Student: What chemical problem does a binder face on the carrier domain-containing protein from Leifsonia sp. AK011?

Tutor: The site mixes greasy helical surfaces with acidic and basic side chains, so a binder must cover nonpolar atoms while accommodating both signs of charge. Every structure and outcome here is computed, and none has been confirmed by experiment.

Student: The target sequence is MAQQIKMSATAIELEFEEAAPDASHGGAPVVDRFGMPLTPNAARMMPVATLQAAMSKALAHLKRTTPAELLKGGAGSADGTSALDSIEVIWLLAKMKRAFGHSVLDLSNVPRSQWSTLGAVSALVHDAIAEMP

The starting design, a 92-residue minibinder, is QEEEEEENEEELERRIDRALDKLVRPLLKVNKEIAKEGGDDDEEDDERYQMRFQKAFIRFIKRRGLNERILEALIEFLRQFLLLFRRERRRQ

Co-folded model of the target and the binder:
Amino acid sequence: MAQQIKMSATAIELEFEEAAPDASHGGAPVVDRFGMPLTPNAARMMPVATLQAAMSKALAHLKRTTPAELLKGGAGSADGTSALDSIEVIWLLAKMKRAFGHSVLDLSNVPRSQWSTLGAVSALVHDAIAEMP
Amino acid sequence: QEEEEEENEEELERRIDRALDKLVRPLLKVNKEIAKEGGDDDEEDDERYQMRFQKAFIRFIKRRGLNERILEALIEFLRQFLLLFRRERRRQ
């Protein structure tokens, strides 16, 4: 049986150098158009519910829907919040990584169930931000 | 002089953000299609699914004149996603 795997996976993998960190504001929240934090300090000062609401707005924009419609997707989840596709979670984390200049949360060793919903992701990120220096 | 370089970096970041937003949509469509198919989580299926994401990615970049820094950011995003995608399927 012919295997096609090595041509695609290897061709796309590239090594990236770490980017220099950007200066951050110390006094006032700095957020994007959705309310997503643009600096670690803004994120640290943000209640988890505020972070969740910002993530909901960003996802609604991405999916061309509303936060209310996203909430309907949470009807089957234990915490009542939207179940998230893994691409959606990685996209949210990538936005914060680019804004902060460093990774906020590494999902490599986190069970999927702990980042399967909007509520779970916002709690994980909120806790990870609290541990940042 | 430093102001012009800083402004170019801010514009680059905005272009990366927009490119990522546009890239995620076709990838999300592929992911939803795979979920509908109900595929299993063996190694052969993972590779086949990765090819579908890679094909969508290649189509996306093929018709755009992306500079190297934007392309590098998109490739890094895809790489991280594919690693986690394989883990997600194995846990379901």
């Amino acid at each position: 049986m012919a295997q096609q795997i090595k041509m695609s996976a290897t061709a796309i993998e590239l090594e990236f150098e770490e980017a220099a960190p950007d200066a951050s504001h110390g006094g006032a929240p700095v957020v994007d158009r959705f309310g997503m934090p643009l600096t670690p300090n803004a994120a640290r000062m943000m209640p988890v519910a505020t972070l969740q609401a910002a993530m909901s707005k960003a996802l609604a924009h991405l999916k061309r829907t509303t936060p209310a419609e996203l909430l309907k997707g949470g009807a089957g989840s234990a915490d009542g919040t939207s179940a998230l596709d893994s691409i959606e979670v990685i996209w949210l984390l990538a936005k914060m990584k680019r804004a902060f200049g460093h990774s906020v949360l590494d999902l490599s060793n986190v069970p999927r169930s702990q980042w399967s919903t909007l509520g779970a992701v916002s709690a994980l990120v909120h806790d990870a931000i609290a541990e940042m220096p | 002089q430093e102001e012009e370089e800083e402004e170019n970096e801010e514009e680059l970041e905005r272009r990366i953000d927009r490119a990522l937003d546009k890239l995620v949509r076709p990838l999300l469509k592929v992911n939803k299609e795979i979920a509908k198919e109900g595929g299993d989580d063996d190694e052969e299926d993972d590779e086949r699914y990765q090819m579908r994401f890679q094909k969508a990615f290649i189509r996306f970049i093929k018709r755009r004149g992306l500079n190297e820094r934007i392309l590098e950011a998109l490739i890094e995003f895809l790489r991280q996603f594919l690693l986690l995608f394989r883990r997600e399927r194995r846990r379901q």

How do they meet?

Tutor: Mainly through the binder's first and third helices. Binder V24, F77, F81 and L84 cover a patch formed by target L62, I87, I90, W91, A94 and L107. Each variant is compared with the running best, initially this design.

Student: My first claim is that L78M would impair recognition of the target. True?

Tutor: Not true; recognition is predicted to improve, and this becomes the running best. In the binder's third helix, L78 only grazes target I12, and methionine has no lasting target contact, so the contacts don't explain the gain.

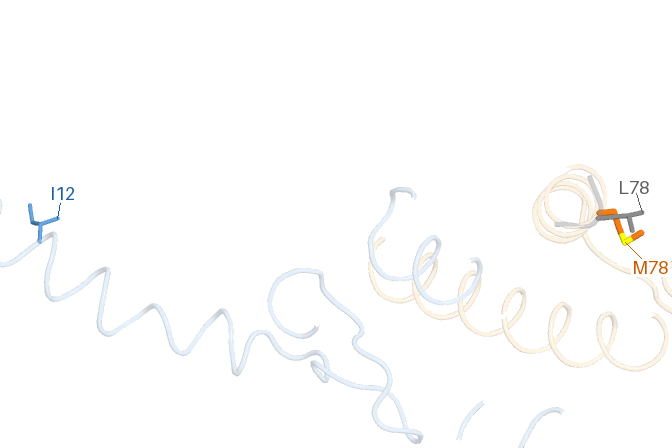
L78M near target I12, with the old side chain gray, the new one orange and target residues blue. The close-ups each come from a single predicted structure, whose polar contacts are dashed; only those that persist from model to model count as bonds in the text.

Student: Can you tell me whether D17E improves affinity?

Tutor: No, predicted affinity drops, so D17 stays. This first-helix aspartate just brushes target K95 and R98. The longer glutamate forms a salt bridge with K95 but also approaches target D32, and that repulsion may outweigh the attraction.

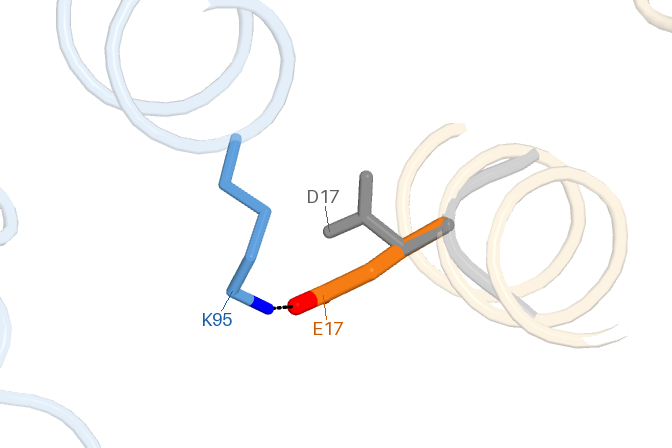
D17E with target K95, the old binder overlaid on the new pose.

Student: I'm worried D21E might wreck binding. Should I be?

Tutor: No, it should enhance binding greatly, and it joins the running best. Binder D21, in the first helix, hydrogen-bonds to target W91 and lies against it. Glutamate instead forms a salt bridge with target R33, and both hydrogen-bonds to and rests on target H61. One extra methylene apparently brings the same charge within reach of better partners.

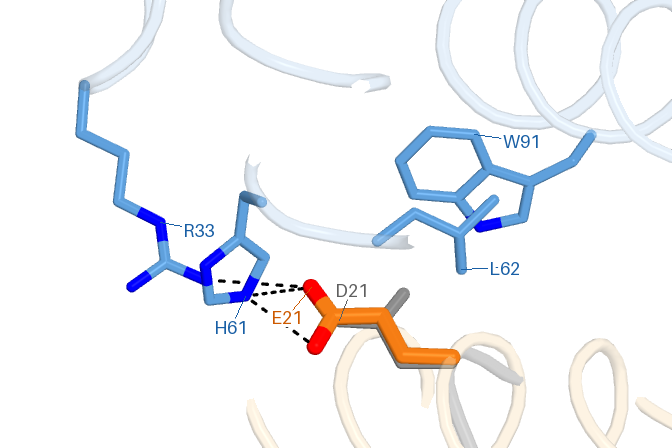
D21E with target R33, H61, L62 and W91, the old binder overlaid on the new pose.

Student: Suppose we introduce A35K. Is binding predicted to drop?

Tutor: No, it's predicted to stay level, so A35 remains. This first-helix alanine has no regular target contact, whereas lysine reaches target D85 for a salt bridge. The attraction may only repay the cost of immobilizing a flexible side chain and displacing its water.

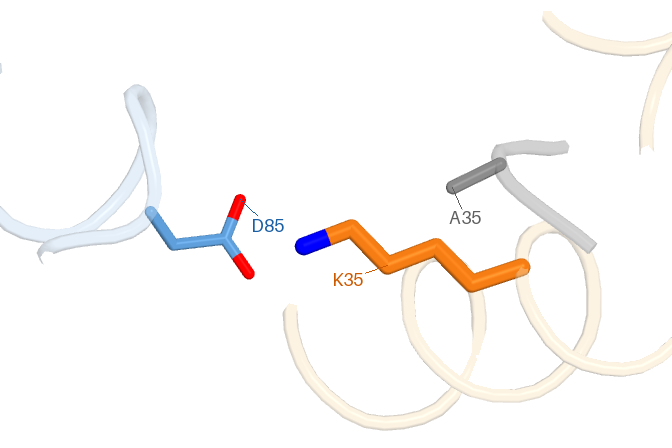
A35K with target D85.

Student: Is the L84A variant predicted to be the better binder?

Tutor: No, it's predicted worse and is set aside. From the third helix, binder L84 nestles against target I90, L107 and W115. Alanine only skims target S86, I90 and W115, and the pose shifts. Leucine's bulk probably fills a nonpolar space that a methyl group cannot.

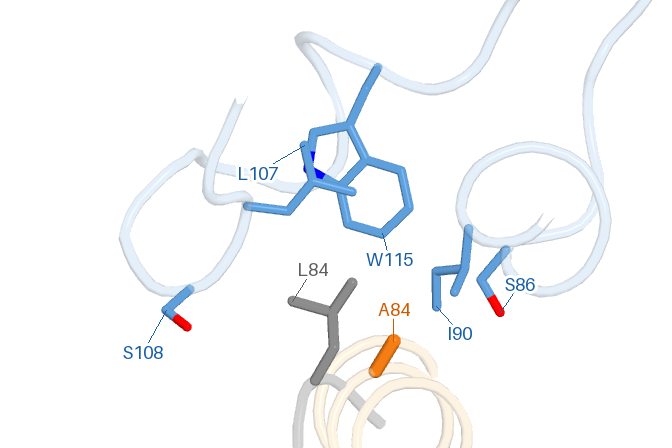
L84A with target S86, I90, L107, S108 and W115.

Student: True or false: V24I would impair recognition.

Tutor: True, the model predicts impaired recognition, so V24 stays. Both side chains at this first-helix position touch target L62, I87 and W91. With isoleucine, however, the pose moves, and binder L84 picks up target S108. Valine may already fill the space, leaving the extra carbon to nudge the binder aside.

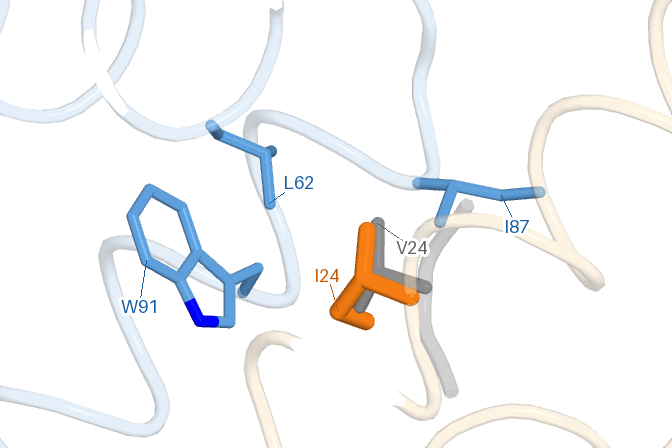
V24I with target L62, I87 and W91.

Student: Does R25Q improve affinity?

Tutor: No, computed affinity is steady, and R25 is retained. This first-helix arginine hydrogen-bonds to the backbone of target L62 and leans on target R64 despite their like charges. Glutamine keeps the hydrogen bond but loses the R64 contact, while binder E21 gains contact with L62. Lost packing and relieved repulsion may cancel.

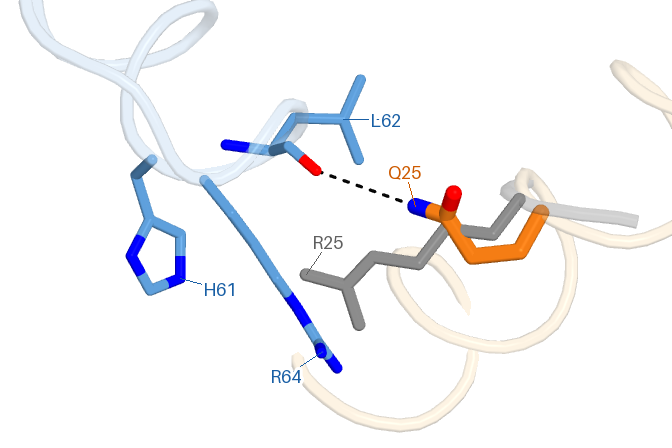
R25Q with target H61, L62 and R64.

Student: Should I worry that E5A might ruin binding?

Tutor: No, it seems to leave predicted binding alone, and the running best stands. Neither glutamate nor alanine engages the target from this early stretch of the first helix.

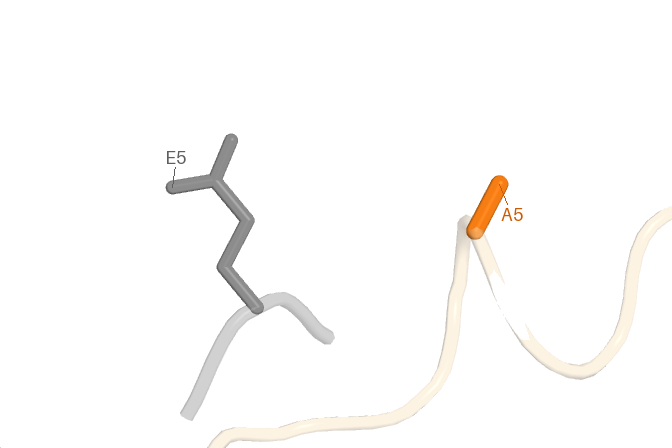
E5A, the old binder overlaid on the new pose, with no target residue near enough to draw.

Student: Assume R14E were introduced. Is binding predicted to fall?

Tutor: No, it's predicted to hold, so R14 stays. The charge reverses at a first-helix position where neither residue keeps a target contact. Elsewhere, binder R91 comes to touch target P111, without evident benefit.

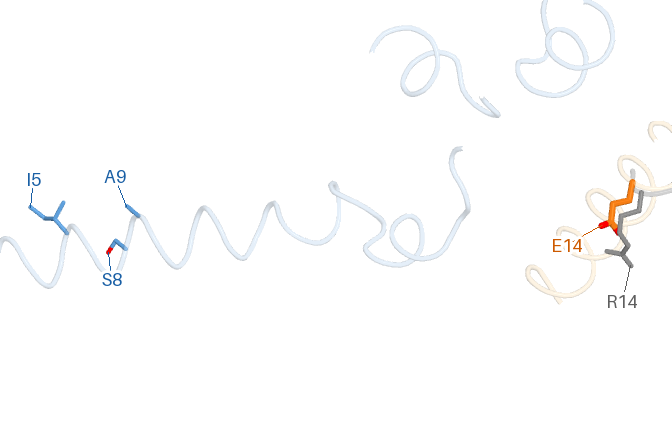
R14E with target I5, S8 and A9.

Student: Is the D17Q/F53V variant predicted to bind better?

Tutor: No, it's predicted comparable, and neither mutation is kept. In the current running best, binder D17 has a salt bridge with target K95, whereas glutamine only grazes K95 and R98. In the second helix, valine loses F53's faint contact with target I87. Binder E13 gains packing on target R98, but binder E21 loses its bridge to target R33 and binder N31 its contact with I87. The level result suggests that no single one of those lost contacts is indispensable, though the two mutations could mask each other.

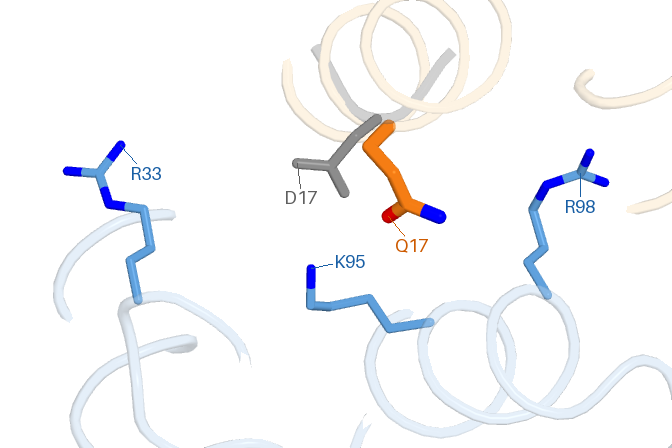
D17Q with target R33, K95 and R98.

Student: I claim N31H/R87Q would impair recognition. True?

Tutor: Not true; predicted recognition improves, and both mutations enter the running best. In the first helix, histidine preserves N31's hydrogen bond to target D85 and contact with target I87, and also lays its ring against D85. In the third, glutamine largely gives up binder R87's contact with target S108. Binder L84 now touches S108, and binder R91 hydrogen-bonds to its backbone. Closer packing at either site could help, but neither mutation can be credited alone.

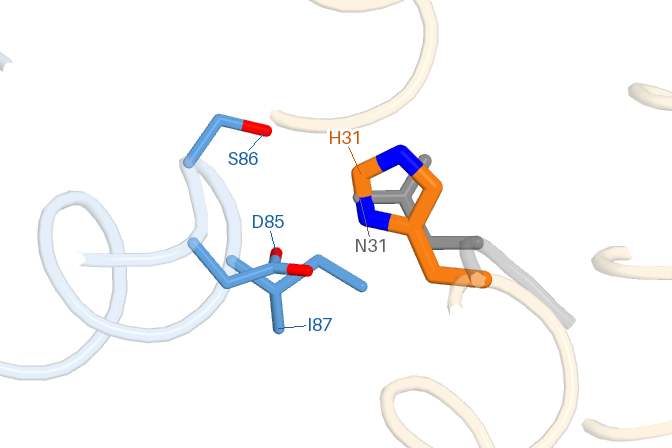
N31H with target D85, S86 and I87.

Student: Can you say whether A35K/K62R raises affinity?

Tutor: No, modelled affinity is about the same, so neither is adopted. Lysine again gives binder position 35 a salt bridge with target D85, while second-helix position 62 has no stable target contact as lysine or arginine. That bridge once more brings no apparent gain.

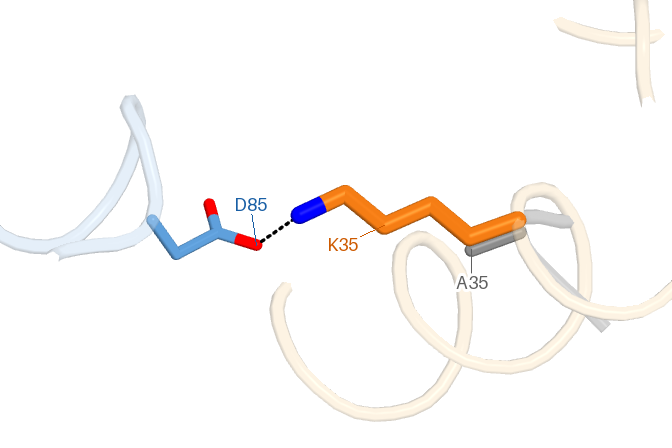
A35K with target D85.

Student: I'm worried D46N might spoil binding. Should I be?

Tutor: No, binding is expected to be much the same, and D46 stays. Neither the acid nor the amide holds onto the target from this second-helix position. Binder L84 merely trades target S108 for W115.

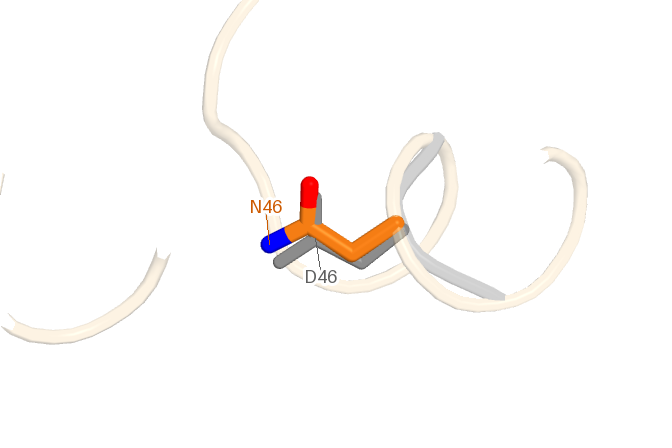
D46N, the old binder overlaid on the new pose, with no target residue near enough to draw.

Student: Assume we make E21D. Is binding predicted to drop?

Tutor: Yes, it's predicted to drop sharply, so E21 stays. The binder gives up its salt bridge with target R33 and hydrogen bond to target H61, and the aspartate returns to bonding with and resting on target W91. Binder L84 also loses target S108. Since the charge is unchanged, this reversal supports the idea that reach matters here.

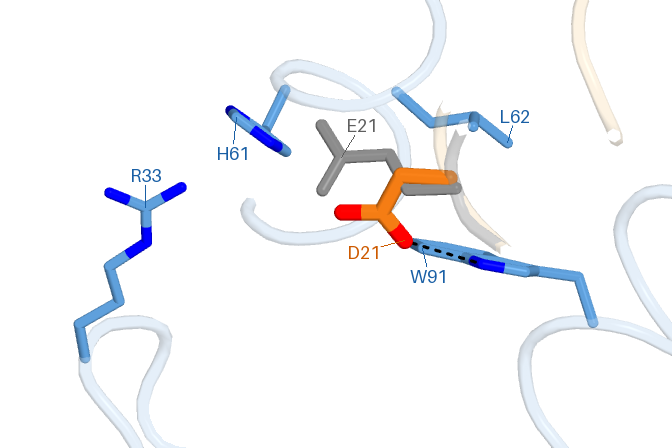
E21D with target R33, H61, L62 and W91.

Student: Is the F81Y variant predicted to be the better binder?

Tutor: No, it's predicted worse, and F81 is retained. This third-helix ring sits against target I87 and I90. Tyrosine keeps both and adds target S86, but the pose changes. Its hydroxyl gains no hydrogen bond to the target and may be awkward to accommodate beside the greasy patch.

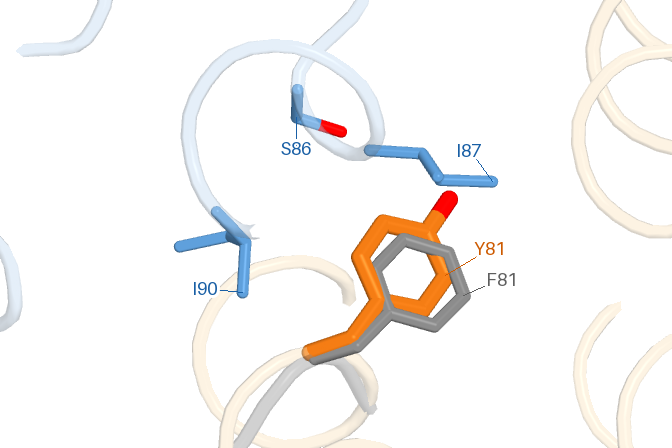
F81Y with target S86, I87 and I90, the old binder overlaid on the new pose.

Student: E13R would impair recognition. Is that true?

Tutor: Not true; predicted recognition stays steady, and so does the running best. Binder E13, in the first helix, forms a salt bridge with target R98. Arginine instead lies along target R98 and A99, while binder R91 loses its hydrogen bond to target S108. Tolerating a charge reversal suggests that this bridge contributes little, or that packing replaces it.

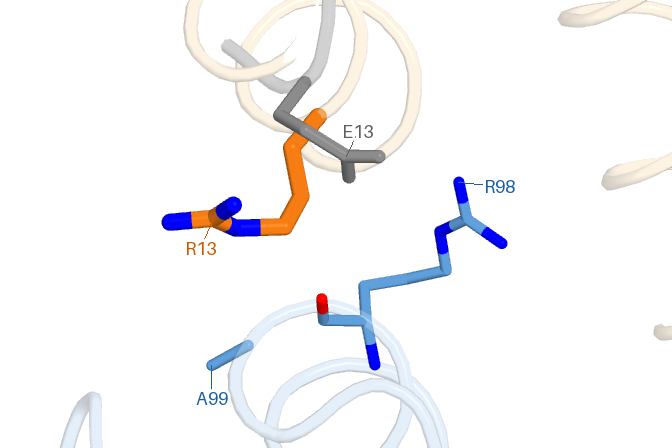
E13R with target R98 and A99.

Student: Does E21D/L84A improve affinity?

Tutor: No, predicted affinity falls steeply, and both mutations are discarded. Aspartate again swaps target R33 and H61 for a hydrogen bond to target W91. Of leucine's contacts with target I90, L107 and S108, alanine keeps only I90, and binder V24 loses target I87. Each mutation is unfavorable alone, and together they probably loosen the hold of both helices.

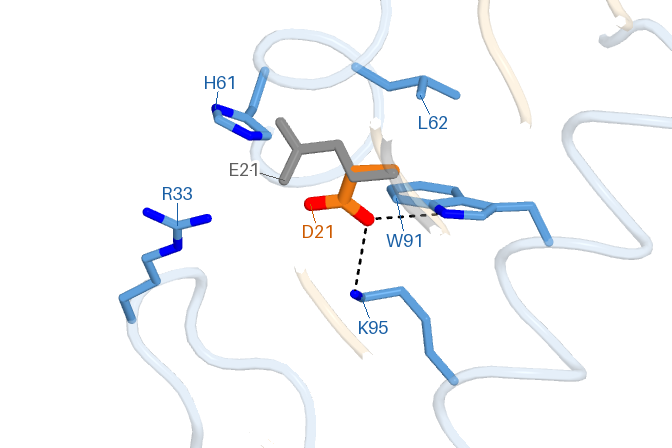
E21D with target R33, H61, L62, W91 and K95, the old binder overlaid on the new pose.

Student: Which design is best overall?

Tutor: The one carrying D21E/N31H/L78M/R87Q, which is predicted to bind far better than the start and has a confidently modelled interface. Its sequence is QEEEEEENEEELERRIDRALEKLVRPLLKVHKEIAKEGGDDDEEDDERYQMRFQKAFIRFIKRRGLNERILEALIEFMRQFLLLFRQERRRQ

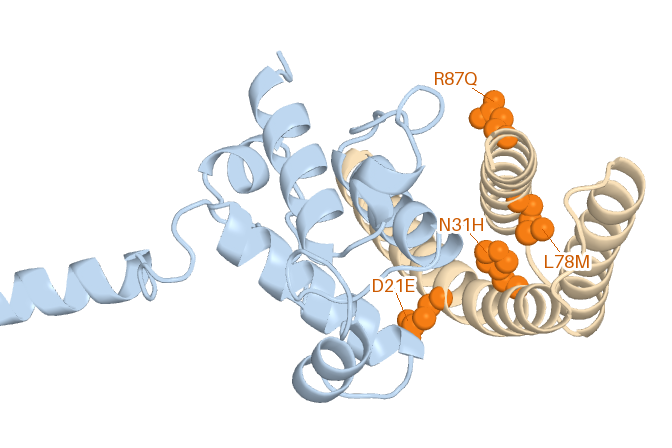
The final complex, with the target pale blue, the binder pale orange and side chains that differ from the start as orange spheres.

Student: So what does this target want from a binder?

Tutor: The predictions favor a closely fitted nonpolar center: binder V24 against target L62, I87 and W91, binder F81 against target I87 and I90, and binder L84 against target I90, L107 and S108. Binder L28 and F77 extend that surface, though no variant probes them.

At the rim, the strongest preference is for glutamate at binder position 21, long enough to reach target R33 and H61. Binder H31, beside target D85, is favored together with binder Q87, and binder M78 is favored for reasons the contacts leave open. Charge at binder positions 13, 25 and 35 appears to matter little.

The predictions argue against shortening the binder's side chain at 21 or 84, enlarging the valine at 24, adding a hydroxyl at 81, or lengthening the acid at 17 toward target D32. Here, a side chain's length and fit appear to count for more than simply adding a salt bridge.